Designing an antibody Fv against a bacterial transcriptional regulatory protein

The target is a bacterial transcriptional regulatory protein: MEPMNRKIAARCLAELGNLTRLDIYRLLVRAGPPGLSITDIQTRLDVPASTLAFHLRGLVTAGLVAQEKNGRTVICRARYDRMDGVIAFLREHCCEGFASDAPAAATRRAS

The starting Fv, numbered sequentially along each chain: VH: QITLKESGPTLVKPTQTLTLTCTVSGFSDEDSIDHWIRQPPGKALEWLGVIIDGEATDYNAAFMSRLTITKDNSKNQVVLTMNNMDPVDTATYYCARDSGSSLALAYWGQGTLVTVSS VL: DIQMTQSPSSLSASVGDRVTITCKASQDISLYLAWYQQKPGKAPKLLIYDADSRETGVPDRFSGSGYGTDFTFTISSLQPEDIATYFCQQYDNLPFTFGQGTKLEIK

Predicted structure:
Amino acid sequence: MEPMNRKIAARCLAELGNLTRLDIYRLLVRAGPPGLSITDIQTRLDVPASTLAFHLRGLVTAGLVAQEKNGRTVICRARYDRMDGVIAFLREHCCEGFASDAPAAATRRAS
Amino acid sequence: QITLKESGPTLVKPTQTLTLTCTVSGFSDEDSIDHWIRQPPGKALEWLGVIIDGEATDYNAAFMSRLTITKDNSKNQVVLTMNNMDPVDTATYYCARDSGSSLALAYWGQGTLVTVSS
Amino acid sequence: DIQMTQSPSSLSASVGDRVTITCKASQDISLYLAWYQQKPGKAPKLLIYDADSRETGVPDRFSGSGYGTDFTFTISSLQPEDIATYFCQQYDNLPFTFGQGTKLEIK
């Protein structure tokens, strides 16, 4: 898995900015580690097969969903580690501020 | 590193069925998204349809009654069948595929001009 | 279906000029916008994907920007070999749809 950077983070966020892909992802989060078959997802979301296949491929390509083939069945699972990476990237350097912009004595007295 | 090439007839009579084959050479992923796109002379590109992972298909609504896209994974071939050809279907036909890192069309065949006339 | 409206339909510019082409989507497509170059008798060539990312081997004079519905393609310094038709294309949803193209000529 490629290390997190701003382009990967932006791609993951853009994937989830589509309502169909968001619904797929949230359904898989709800399902947890057992995952759902493609048929289960299709039935629960009531979307055309081609629509589901297209958006699942986008989610898989972004690393947000993993698929495991078992014969004719494909089980889909949310990749929590990818989303945790995006969240960590967004929070990186939280609350550090920017050095040298204000007098240090003034800022030290704030609570 | 992968190469796509369209093959099939270049002249078809009105009402006949067109069959075009896209042969994929080089390293190829079985879980691919394969598109057919055409371009009438001097006109914009028209998306015809897609086959996803060799199974799920979707077609442009304007053509969907006449189109079938299938894939033979053992031969790395994607086949377009288009029924009831008409002179307005004269175009260059392309197969195209994504790169795997995005769904943009990174790989295109060279295209084949299909002329529909009596 | 998502309509892609491209402007201008044709453009004449001199070598060294900055060239800008715009593309507008009929609905929000996030970053799922590609730009292609097509020379006469040739297949389209992918230049820009995900709105602003250059495909491998594409010169850095080609760039893209935008998000949502409004997108821009720029050639920072036009070269003689850049004579072609340029197309935008969305891949946020099926069916894939293309702009009508911009024919670029050197004057």

All structures and binding outcomes here are computed predictions, not measurements.

1. The first candidate changes VH Ile33 to Phe in CDR-H1, where the isoleucine rests against target Arg57. It ranks far lower than the starting design and is dropped. The ring reaches target Ala53 and Phe54 as well, but other contacts vanish, including the salt bridge from VH Asp53 to target Arg57. In this setting, the extra bulk probably displaces its neighbours.

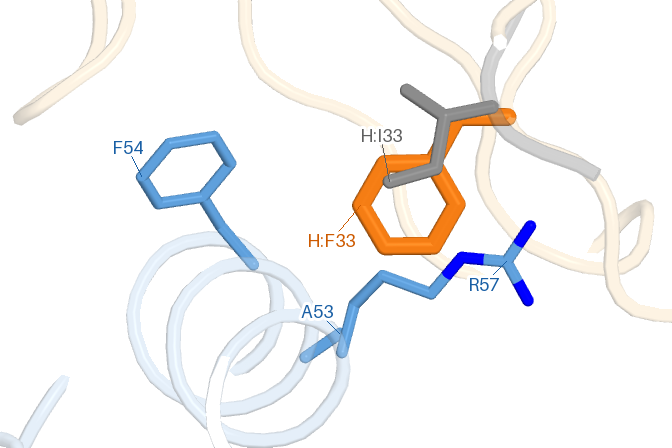
VH Ile33 to Phe, with the old side chain gray, the new one orange, and target Ala53, Phe54 and Arg57 blue. These views use one predicted model apiece and draw its polar contacts as dashes; the text counts only contacts that most of the models share.

2. VH Ser32 to Glu is paired with VL Asp92 to Gly. The serine grazes target Arg57, while the aspartate holds target Arg21 through a salt bridge and a backbone hydrogen bond. The modelled interface deteriorates sharply, leaving no reliable pose. Removing the arginine's charged partner is a plausible cause, though either substitution could contribute.

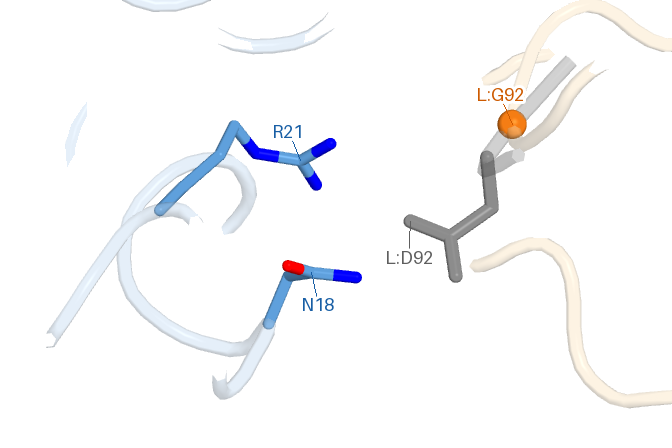
VL Asp92 to Gly beside target Asn18 and Arg21.

3. Next come VH Asp58 to Ser, at a contact with target Ser50, and VH Asp98 to Glu, at a salt bridge with target Arg57. The candidate ranks lower. Both new residues only brush their partners, and Arg57 also loses its bridge to VH Asp53. Glutamate keeps the charge but is longer, suggesting that placement matters too.

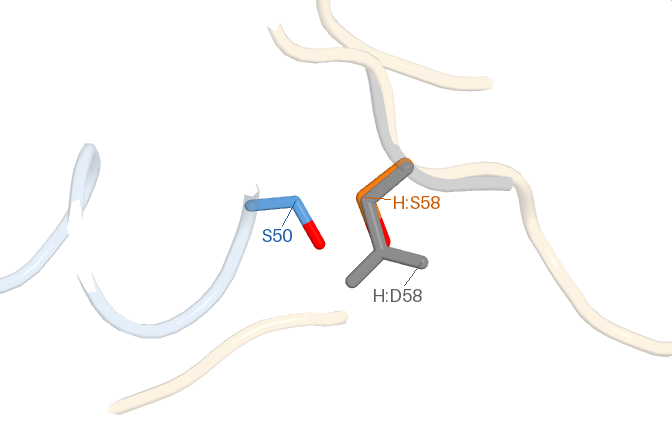
VH Asp58 to Ser beside target Ser50.

4. This candidate combines VH Asp53 to Pro with VH Ser101 to Asp. The original aspartate pairs with target Arg57, and the serine makes a backbone hydrogen bond to target Arg11. It ranks far lower and cannot be placed with confidence. Proline may distort CDR-H2, or the new charge may suit CDR-H3 poorly.

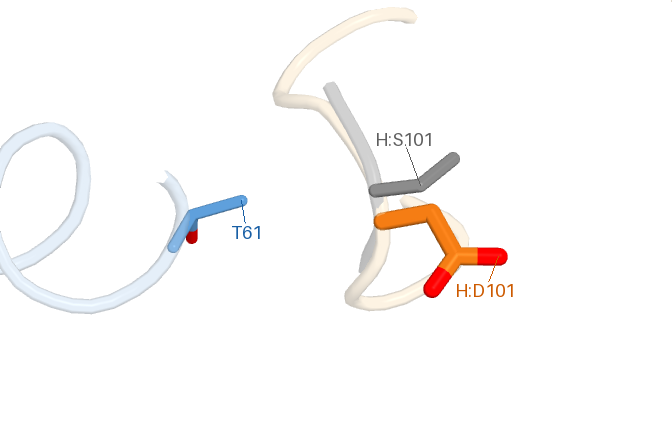
VH Ser101 to Asp near target Thr61.

5. VL Tyr91 to Arg alters a residue in only marginal contact with target Phe54. The ranking falls steeply, and no dependable pose emerges. Since the tyrosine contributes little directly, it may support the surrounding loops in a way that a flexible, charged arginine cannot.

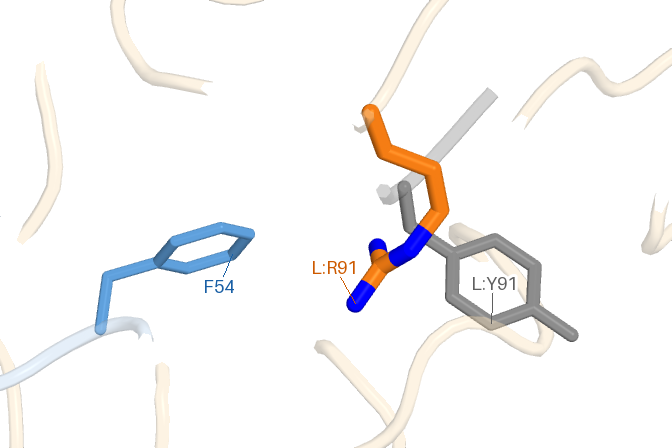
VL Tyr91 to Arg near target Phe54.

6. Still on the starting design, VH Ser101 to Leu changes the residue that makes a backbone hydrogen bond to target Arg11. The candidate ranks higher and becomes the best design so far. That bond persists, VL Leu31 gains target Ala10, and VL Asn93 hydrogen-bonds to target Asn18, although VL Tyr32 loses its packing against target Arg21. Leucine adds no clear contact itself, so it may help by adjusting how the Fv sits.

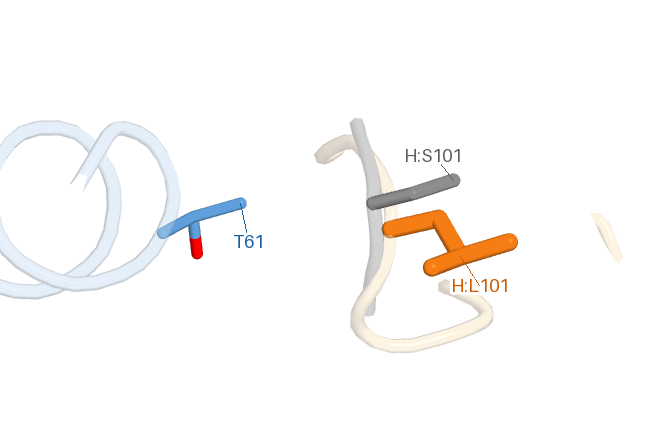
VH Ser101 to Leu near target Thr61.

7. VH Leu101 to Phe comes with VL Tyr91 to Val. The leucine carries the backbone bond to target Arg11, and the tyrosine skims target Phe54. The pair ranks far below the best design so far, with its placement unresolved. Crowding by the new ring and loss of support from the old one are both possible.

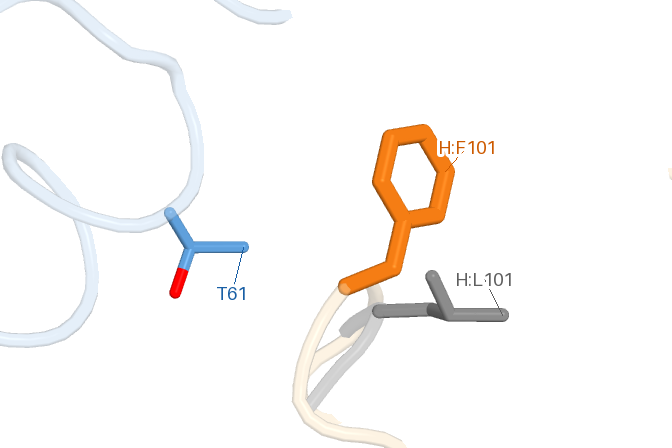
VH Leu101 to Phe near target Thr61.

8. Three substitutions arrive together: VH Leu103 to Ile, VL Tyr32 to Thr and VL Tyr91 to Pro. The leucine lies against target Phe54 and Arg57, and VL Tyr91 just reaches Phe54. VL Tyr32 covers target Arg11, Ala14 and Glu15, hydrogen-bonding to both charged residues. The modelled interface deteriorates severely, and the pose is uncertain. Losing both rings probably removes packing and internal support.

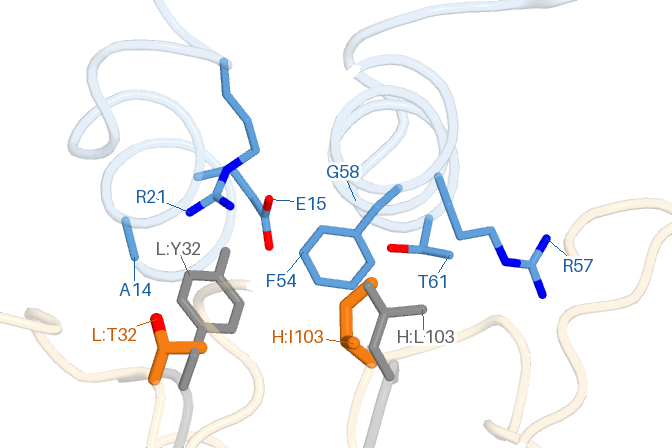
VH Leu103 to Ile and VL Tyr32 to Thr among target Ala14, Glu15, Arg21, Phe54 and Arg57.

9. VL Tyr32 to Trp and VL Tyr91 to Arg revisit the tyrosines, one over target Arg11, Ala14 and Glu15, the other beside target Phe54. This candidate ranks far lower and yields no trustworthy pose. The arginine was already damaging alone, so little can be concluded about tryptophan.

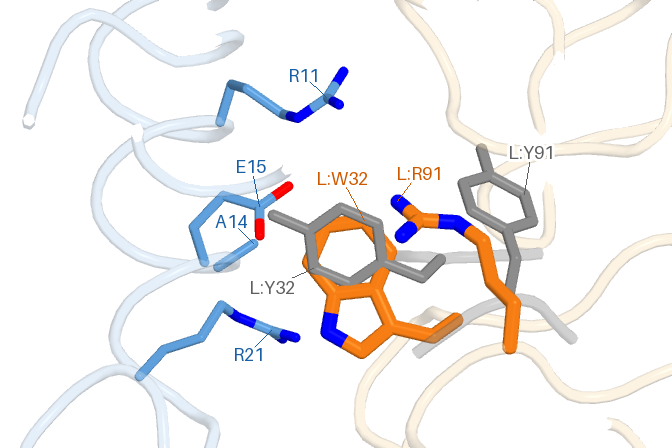
VL Tyr32 to Trp and VL Tyr91 to Arg with target Arg11, Ala14, Glu15 and Arg21.

10. VH Ala56 to Ile accompanies VH Leu103 to His. The alanine scarcely reaches target Ala49, Ser50 and Ala53, while the leucine contacts target Phe54 and Arg57. The modelled interface improves, and both substitutions are carried forward. Isoleucine settles against target Ser50 and Ala53, and histidine retains Phe54. Among other shifts, VH Asp31 moves its salt bridge from target Lys69 to Arg57. Filling the gap left by alanine may help, but that effect cannot be separated from the histidine's.

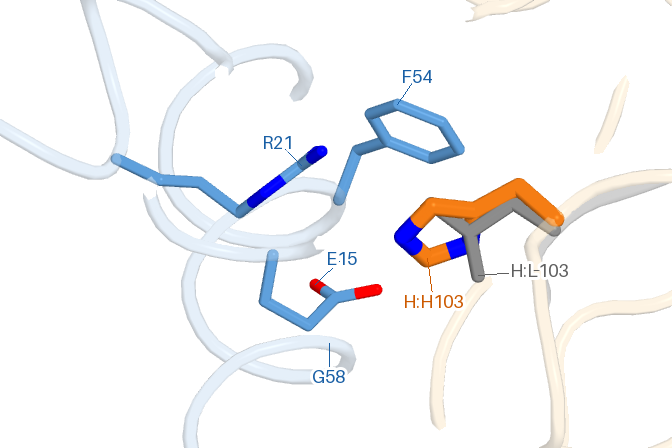
VH Leu103 to His with target Glu15, Arg21, Phe54 and Gly58, the old binder overlaid on the new pose.

11. This candidate makes VH Ile33 to Phe, VL Tyr32 to Phe and VL Ser53 to Asp. The isoleucine now touches target Phe54 and Arg57, and the serine has no stable partner. The tyrosine lies along target Ala14, Gly17 and Asn18, hydrogen-bonding to their backbone. Ranking higher, it becomes the best design so far. The pose shifts: VH Phe33 meets target Ala53, Phe54 and Arg57, and VL Phe32 covers target Ala14, Glu15 and Arg21. Salt bridges join VL Asp53 to target Lys7 and VH Asp98 to target Arg57. VH Phe33 was harmful alone in the starting design, so the altered surroundings may now accommodate it.

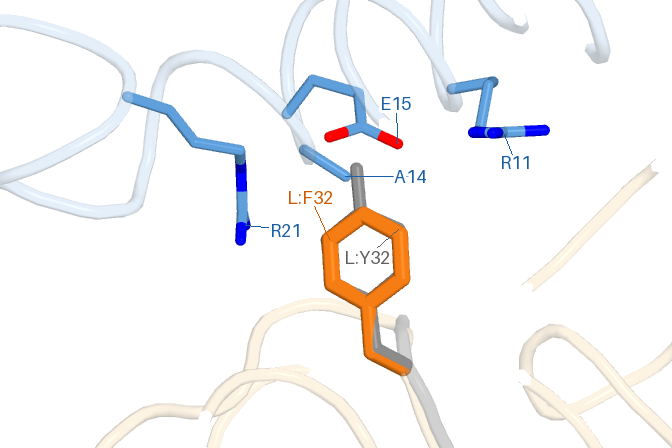
VL Tyr32 to Phe with target Arg11, Ala14, Glu15 and Arg21, the old binder overlaid on the new pose.

12. VH Phe33 to Tyr is tried with VL Asp52 to Pro. The phenylalanine sits against target Ala53, Phe54 and Arg57, and the aspartate pairs with target Lys7. The result ranks lower. Tyrosine trades packing against Ala53 for a hydrogen bond to its backbone, while proline makes no lasting contact. The new bond probably cannot repay the lost packing and salt bridge.

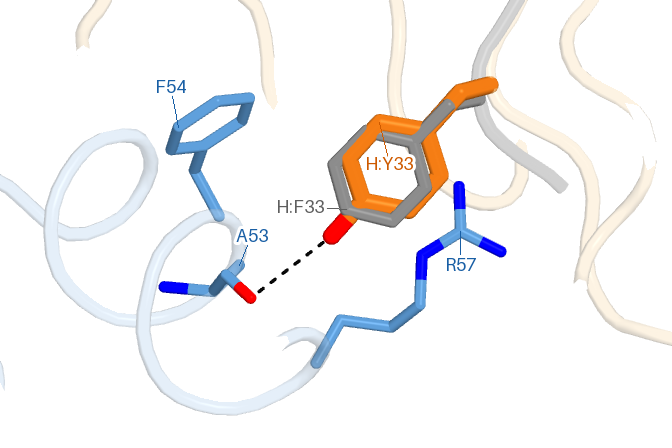
VH Phe33 to Tyr beside target Ala53, Phe54 and Arg57.

13. Here the substitutions are VH Ile52 to Met, VL Leu33 to Val and VL Asn93 to Asp. The isoleucine contacts target Ser50 and Ala53, the leucine has no consistent target partner, and the asparagine hydrogen-bonds to target Asn18 and His55. The ranking is essentially unchanged, and none is kept. Methionine extends to target Phe54, while aspartate keeps His55 but loses Asn18. Gains and losses may cancel, or each may matter little.

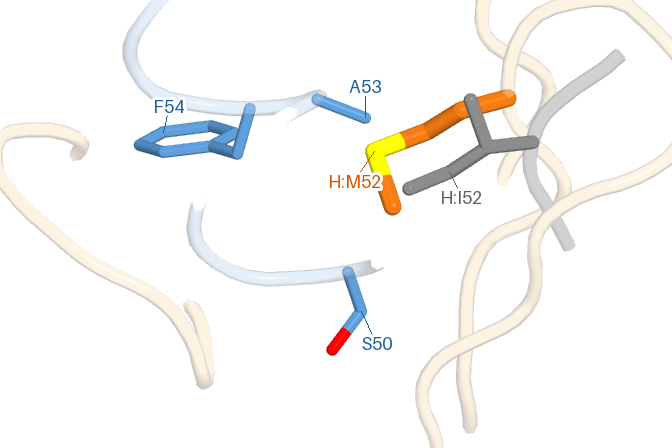
VH Ile52 to Met beside target Ser50, Ala53 and Phe54.

14. VH Leu101 to Trp, VL Asp52 to Gln and VL Phe96 to Trp change residues that engage target Arg11, Lys7 and Phe54, respectively. The modelled interface deteriorates greatly. The tryptophans preserve the old contacts without adding any, and glutamine gives up the Lys7 salt bridge. Lost charge pairing and excess bulk could both contribute.

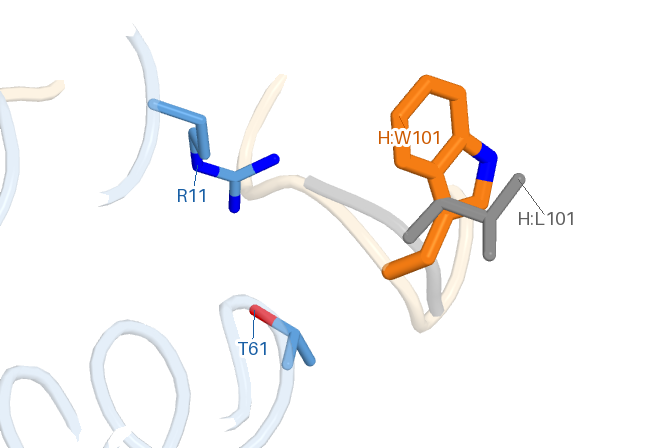
VH Leu101 to Trp near target Arg11 and Thr61.

15. VH Ser32 to Val joins VL Ser30 to Ala and VL Phe32 to His. The VH serine has no regular target contact, the VL serine touches target Ala14, and the phenylalanine spans target Ala14, Glu15 and Arg21. The candidate ranks lower. Valine and alanine leave their positions' contacts unchanged, but histidine exchanges broad packing for a hydrogen bond to Glu15, the likeliest cost.

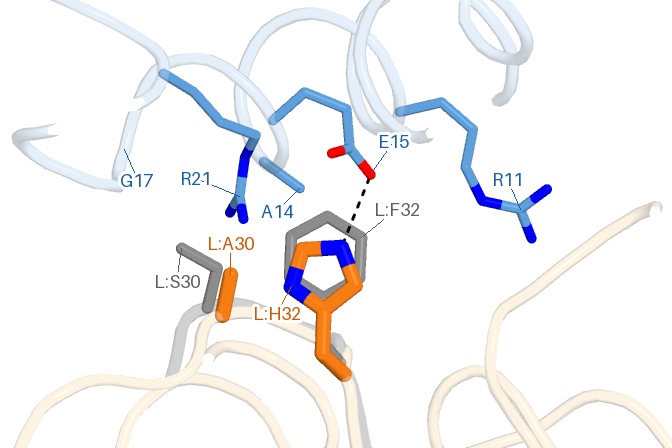
VL Phe32 to His and VL Ser30 to Ala with target Arg11, Ala14, Glu15, Gly17 and Arg21.

16. VL Phe32 to His is now paired with VL Asn93 to Asp, altering the ring over target Ala14, Glu15 and Arg21 and the amide bonded to target Asn18 and His55. The modelled interface deteriorates. Histidine hydrogen-bonds to Glu15 and Arg21 but stays packed only against Glu15, and aspartate retains only His55. Polar bonds again seem a poor exchange for phenylalanine's coverage.

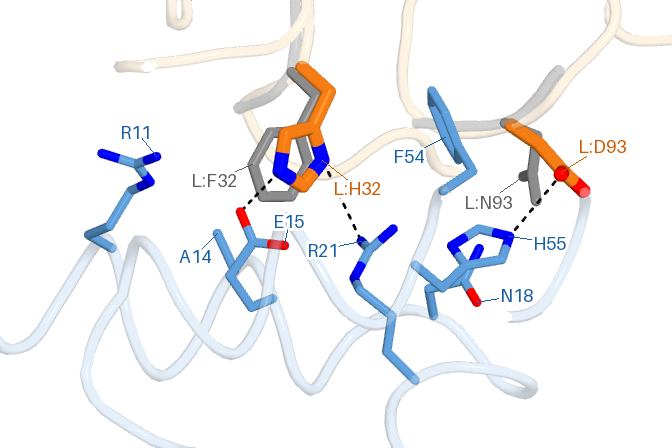
VL Phe32 to His and VL Asn93 to Asp among target Ala14, Glu15, Asn18, Arg21 and His55.

17. VL Asn93 to Asp is made alone, at the residue linking target Asn18 and His55. It ranks about level with the best design so far and is not adopted. Only the His55 bond remains, so the Asn18 bond appears dispensable. This points to VL His32 as the main liability in the previous candidate.

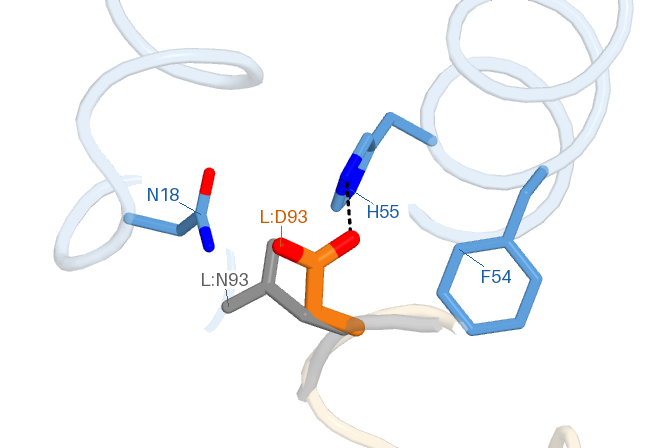
VL Asn93 to Asp beside target Asn18, Phe54 and His55.

The overall best is candidate 11, which ranks far higher than the start and has a confidently predicted interface. In VH it carries Ile33 to Phe, Ala56 to Ile, Ser101 to Leu and Leu103 to His; in VL, Tyr32 to Phe and Ser53 to Asp.

Its sequence: VH: QITLKESGPTLVKPTQTLTLTCTVSGFSDEDSFDHWIRQPPGKALEWLGVIIDGEITDYNAAFMSRLTITKDNSKNQVVLTMNNMDPVDTATYYCARDSGLSHALAYWGQGTLVTVSS VL: DIQMTQSPSSLSASVGDRVTITCKASQDISLFLAWYQQKPGKAPKLLIYDADDRETGVPDRFSGSGYGTDFTFTISSLQPEDIATYFCQQYDNLPFTFGQGTKLEIK

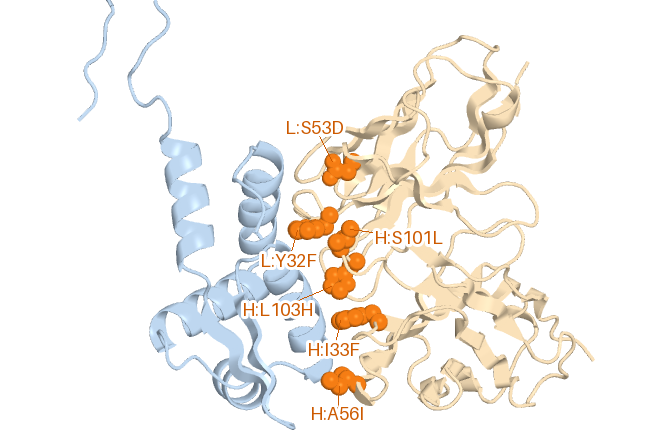
The final complex, with the target pale blue, the binder pale orange and side chains that differ from the start as orange spheres.

The predictions favor a binder that covers two helical patches with largely nonpolar side chains. Around target Phe54, these are VH Phe33, VL Leu94 and VL Phe96, joined by the polar ring of VH His103, while VH Ile52 and Ile56 extend toward target Ser50. Over target Ala14, Glu15 and Arg21, VL position 32 appears to prefer phenylalanine to histidine.

They also favor well-placed aspartates facing the target's positive charges: VH Asp98 for Arg57, VL Asp92 for Arg21, VL Asp50 for Arg11, and VL Asp52 and Asp53 for Lys7. Leucine at VH 101 is the only substitution that improves the ranking when tried alone.

Changes to avoid include arginine at VL 91 and, on the less certain evidence of combined substitutions, other replacements of that tyrosine, acidic or aromatic residues at VH 101, prolines in the binding loops, and removing or lengthening the salt-bridging aspartates. As VH Phe33 illustrates, a side chain that touches more of the target still has to be judged alongside its neighbours.